The target is a DUF2922 domain-containing protein from Eubacterium.

Target sequence: MPTTSKDLTITFQRADGKDHKITIPDYKEGITDAEIKAGAQSIVDQGAFEPEGFALAKVVAAVRVDTTKTDVAIEETA

Starting minibinder: HRLRKSQRRFAREIARLSQKLKRITKLSKKARKKAQKQFAQEIREELAKLIGKEDAALIVDEVVEEEKRNSYQ

All structures here are computed, so every effect on binding is a prediction rather than a measurement.

What does I43L/E46T do to the binder's affinity for the target?

Prediction: It raises it, and this mutant becomes the working design. In the binder's third helix, Thr46 gives up glutamate's contact with target Gln46 and its hydrogen bond to the target's Ile43 backbone, but its short hydroxyl side chain bonds to target Ser42. Binder Leu43 only grazes the surface, as isoleucine did, while binder Lys20 gains a hydrogen bond to the backbone of target Gln46. Neither replacement can take sole credit.

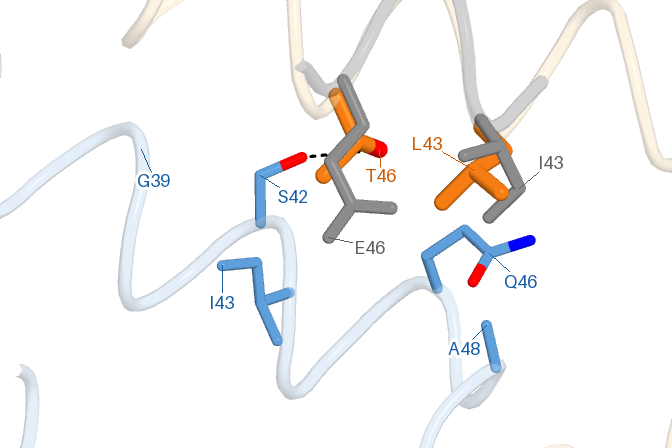
I43L/E46T beside target Gly39, Ser42, Ile43, Gln46 and Ala48, with old side chains gray, new ones orange and target residues blue. Each close-up shows one of several predicted models, with close polar atoms joined by dashes; the text goes by what most predictions agree on, which may be fewer bonds.

What's the effect of G52N on binding?

Prediction: Positive, so Asn52 stays. This binder loop position only brushes target Lys28, before and after. Nearby, the backbone of binder Ala48 gains a hydrogen bond to that lysine and binder Ile51 leaves target Asp26, so the benefit may come from a shift in the loop.

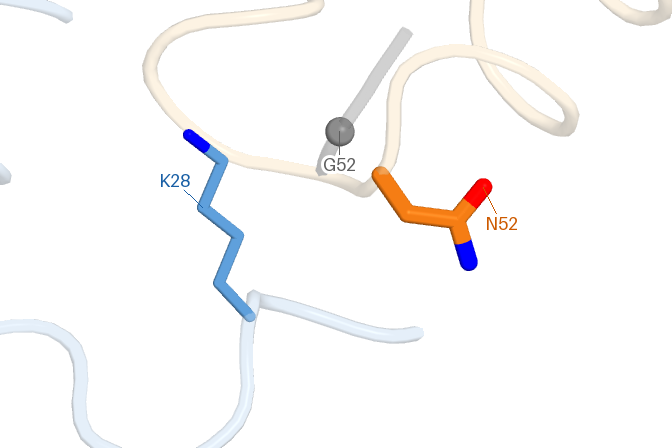
G52N beside target Lys28.

Where does T46V/L50F land relative to the working design?

Prediction: Below it. In the third helix, binder Phe50 trades leucine's contact with target Ile36 for target Ile10, Ile24 and Ile43. Binder Val46 has no hydroxyl to bond with target Ser42, and binder Lys20 loses its bond to target Gln46. Lost hydrogen bonds, an oversized ring or both could be responsible.

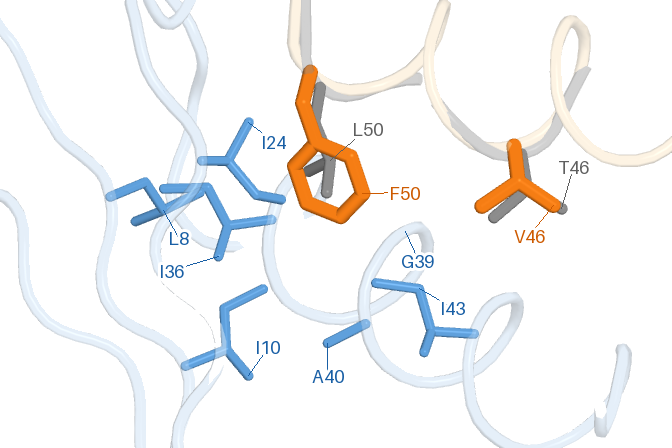
T46V/L50F among target Leu8, Ile10, Ile24, Ile36, Gly39 and Ile43.

Which way, if any, does binding move with S18N/R23K?

Prediction: Downward. Binder Ser18, in the loop between the first two helices, hydrogen-bonds to the backbone of target Ala48, which asparagine hardly touches. In the second helix, lysine fails to keep the salt bridge from binder Arg23 to target Glu50, despite having the same charge. This mutant cannot separate the two losses.

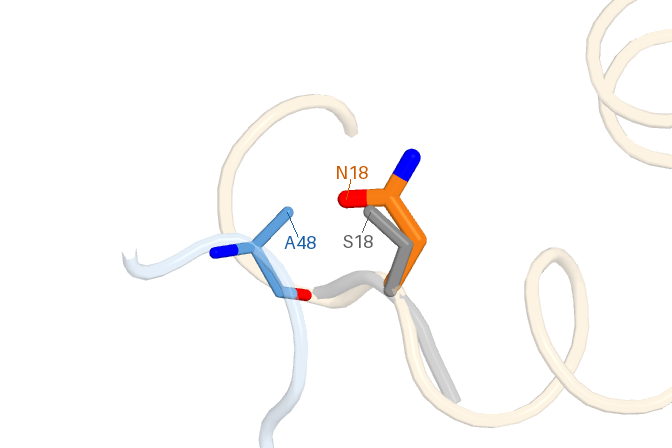
S18N beside target Ala48.

Suppose T46H were present. Would the design become a poorer binder?

Prediction: Yes, a poorer one. Histidine still hydrogen-bonds to target Ser42, so that bond alone seems insufficient. The larger side chain rests against target Gln46 in place of target Ile43, and binder Lys20 again loses its bond to the target's Gln46 backbone. Compact threonine probably fits this helix surface better.

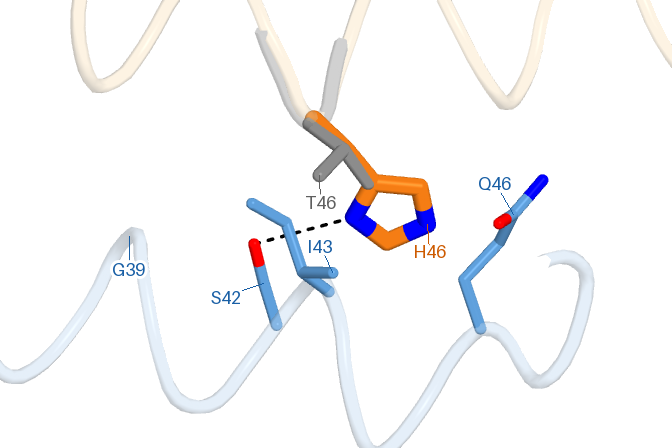
T46H with target Gly39, Ser42, Ile43 and Gln46.

What does T25F do to affinity?

Prediction: It raises it, and Phe25 joins the working design. Neither residue makes lasting contact with the target from this spot in the binder's second helix. However, the backbones of binder Gln19 and Lys20 gain hydrogen bonds to target Glu50. The ring may help settle the helix, though the contacts don't show how.

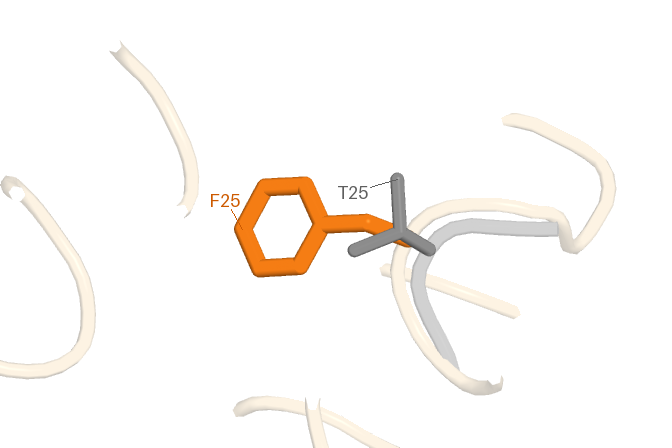
T25F, with no target residue close enough to draw.

In brief, what's the effect of I14E on binding?

Prediction: Strongly negative. Binder Ile14, in the first helix, lies against target Phe49. Glutamate still reaches that ring, but holding a charge against a nonpolar surface probably means shedding water with little in return. The backbone bonds from binder Gln19 and Lys20 to target Glu50 also disappear.

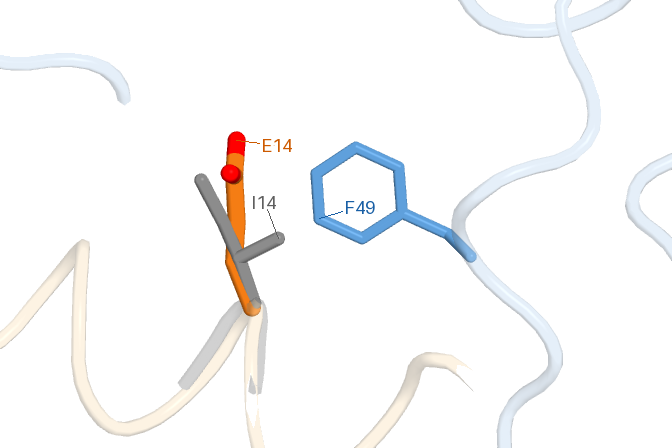
I14E beside target Phe49.

Where does L17F stand against the working design?

Prediction: Below it. Binder Leu17, at the end of the first helix, nestles among target His20, Phe49 and Pro51. Phenylalanine keeps leucine's backbone bond to target Glu50 but loses touch with target Phe49, and binder Gln19 and Lys20 lose their backbone bonds. Both side chains are hydrophobic, which suggests that shape matters here.

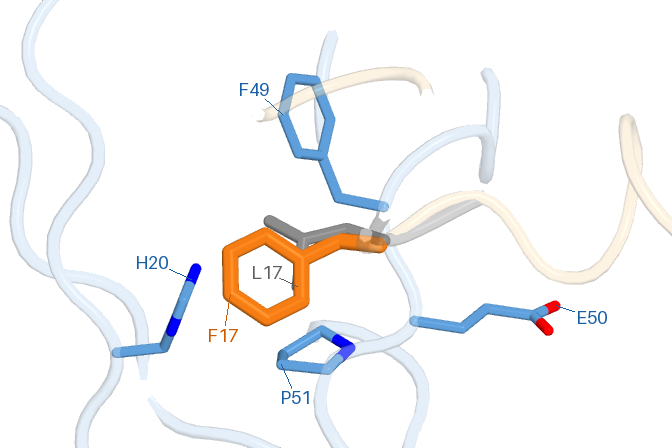
L17F with target His20, Phe49, Glu50 and Pro51.

Does Q19L move binding up or down?

Prediction: Neither, so the working design keeps Gln19. At the start of the second helix, leucine preserves the packing and hydrogen bond with target Glu50 and adds contact with target Gly53. That bond uses the binder's backbone, which may explain the tolerance.

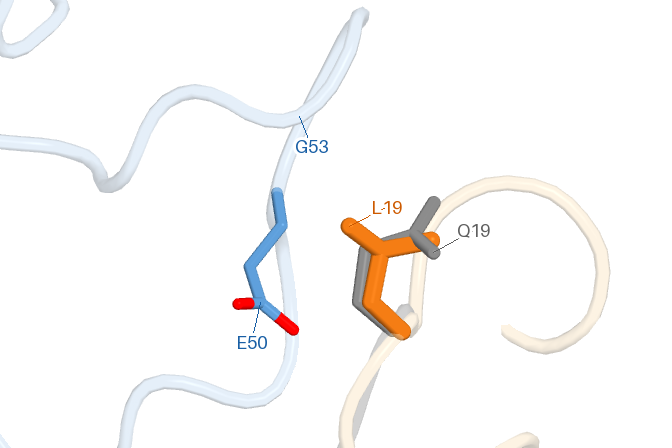
Q19L beside target Glu50 and Gly53.

Suppose the binder carried F10I. Would it bind less well?

Prediction: Yes, less well. From the first helix, binder Phe10 spans target Ile24, Pro25 and Phe49. Isoleucine holds the first two but seems too short for the third. Binder Gln7 also loses its hydrogen bond to target Asp26, and binder Gln19 and Lys20 lose theirs to target Glu50.

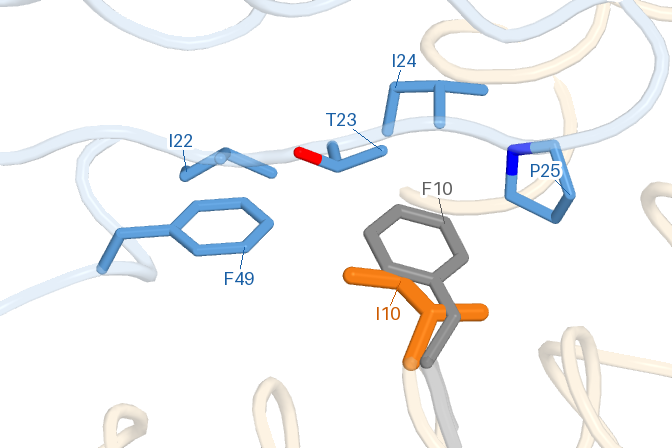
F10I with target Ile22, Thr23, Ile24, Pro25 and Phe49.

What does Q7R/N52W do to affinity?

Prediction: It lowers it. In the first helix, binder Gln7 touches target Pro25 and hydrogen-bonds to target Asp26; arginine exchanges both for a salt bridge to that aspartate. Binder Trp52 leans on target Lys28, which asparagine only skimmed. These reasonable-looking contacts don't explain the decline or reveal which replacement causes it.

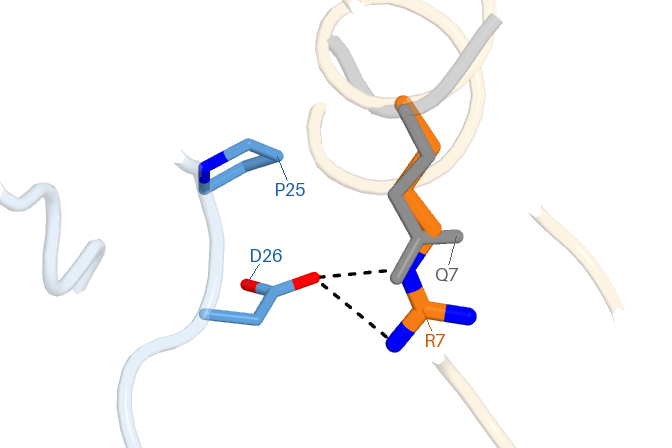
Q7R beside target Pro25 and Asp26.

How does S6N affect binding?

Prediction: Neutral, and the working design keeps Ser6. Both small polar residues barely reach target Pro25 from the first helix, so there is apparently little to gain or lose.

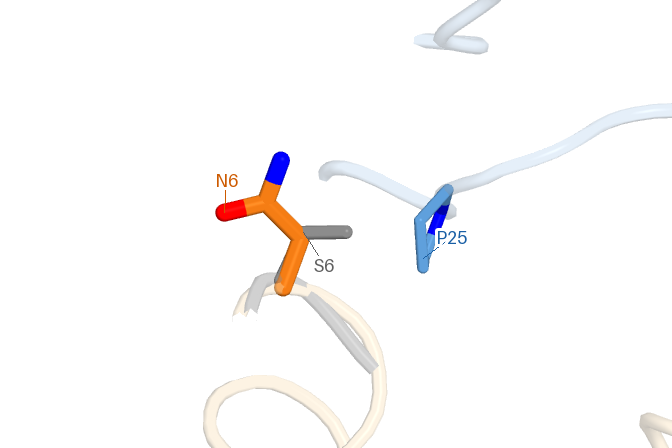
S6N near target Pro25.

Where does L50A land relative to the working design?

Prediction: Far below it. Binder Leu50 fits against target Leu8, Ile36 and Gly39 and shares a backbone hydrogen bond with target Lys28. Alanine keeps none of this. Elsewhere, binder Phe10 parts from target Phe49, and binder Gln19 and Lys20 lose their bonds to target Glu50. The leucine appears to be a hydrophobic anchor that positions the whole binder.

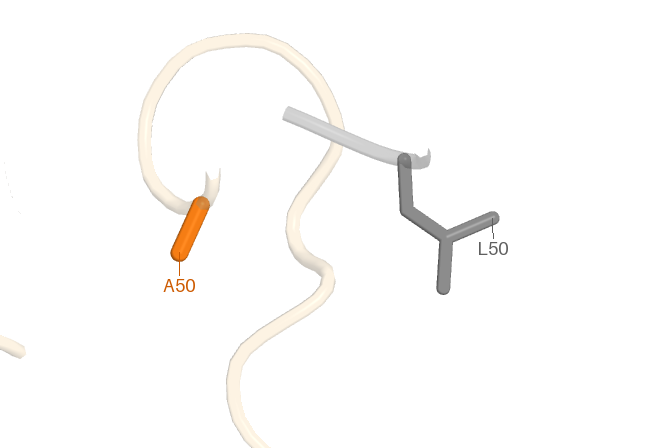
L50A, with the old binder overlaid on the new pose and no target residue close enough to draw.

In which direction, if any, does L17N/Q19H shift binding?

Prediction: Downward. Polar Asn17 on the binder keeps its backbone bond and its contact with target Pro51 but loses target His20 and Phe49. Binder His19 retains glutamine's contacts and adds target Gly53, just as the neutral Q19L does. That makes L17N the likelier cause, although it is not tested alone.

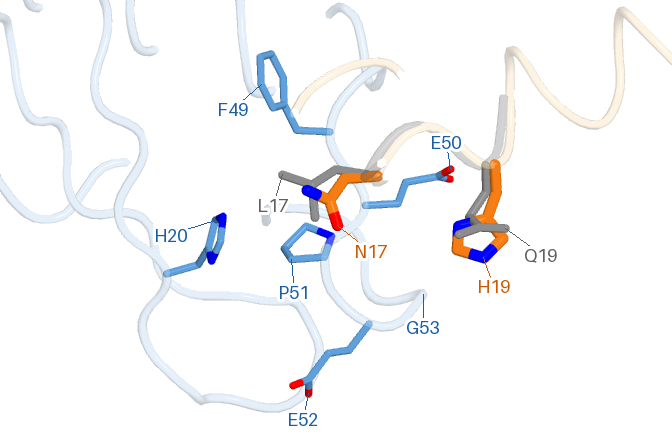
L17N/Q19H with target His20, Phe49, Glu50, Pro51 and Gly53.

Suppose S6V were present. Would binding suffer?

Prediction: No, it is about as good as before, and binder Ser6 stays. Valine makes fuller contact with target Pro25 than serine does, but extra packing here seems to add little.

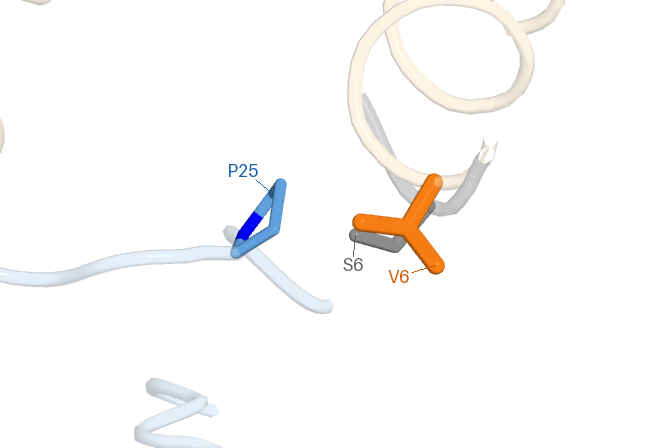
S6V near target Pro25.

What does R23H do to affinity?

Prediction: Nothing meaningful, so the working design keeps Arg23. Histidine loses the salt bridge to target Glu50 and forms no lasting contact in its place. The bridge therefore looks dispensable, which points toward S18N as the costly half of S18N/R23K without proving it.

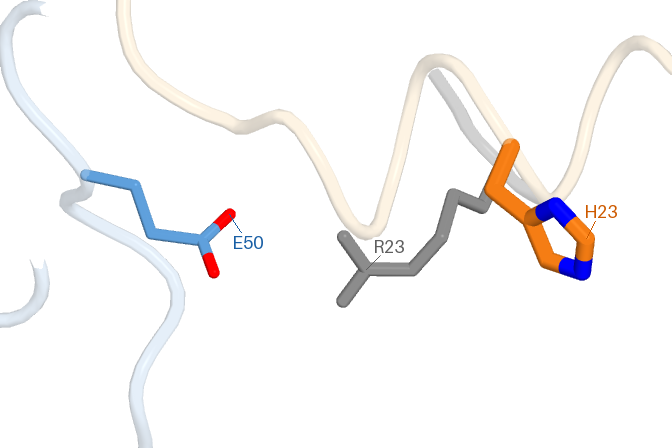
R23H with target Glu50.

What's the effect of R4Y/F10I on binding?

Prediction: Negative. Binder Arg4, in the opening loop, forms a salt bridge with target Asp26, whereas tyrosine finds no steady partner. Binder Ile10 again misses target Phe49, and the same hydrogen bonds vanish as with F10I alone. That replacement could account for the decline, leaving the effect of R4Y uncertain.

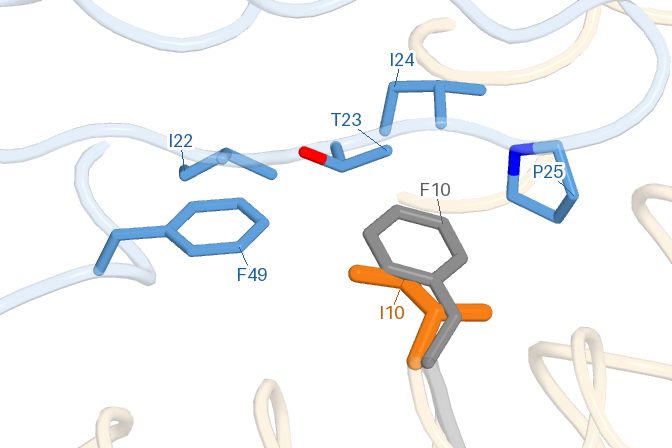
F10I in the R4Y/F10I mutant, with target Ile22, Thr23, Ile24, Pro25 and Phe49.

The best design overall carries I43L/E46T, G52N and T25F. It is predicted to be far better than the starting minibinder, and its interface is modelled with confidence.

Final sequence: HRLRKSQRRFAREIARLSQKLKRIFKLSKKARKKAQKQFAQELRETLAKLINKEDAALIVDEVVEEEKRNSYQ

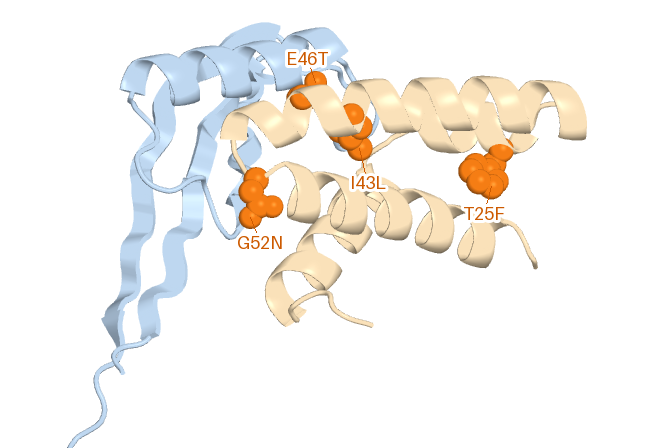
The final complex, with the target pale blue, the binder pale orange and side chains that differ from the start shown as orange spheres.

Against this target, the predictions favor well-fitted hydrophobic side chains in two places. Binder Leu50 meets the patch formed by target Leu8, Ile36 and Gly39, while the binder's aromatic Phe10 and branched Ile14 and Leu17 gather around target Phe49. Shrinking binder position 50 to alanine or putting glutamate at 14 carries the largest predicted costs. Removing the ring at 10 or adding one at 17 is also unfavorable.

Around those anchors, the models favor small hydroxyl side chains: binder Thr46 against target Ser42 and Ile43, and probably binder Ser18 against the backbone of target Ala48. Bulkier residues there look best avoided. The models also prefer binder Phe25 and Asn52, which seem to act indirectly by supporting backbone hydrogen bonds to target Glu50 and Lys28. Binder positions 6, 19 and 23 tolerate the single replacements tried, so they offer the most room to vary the sequence while preserving predicted binding.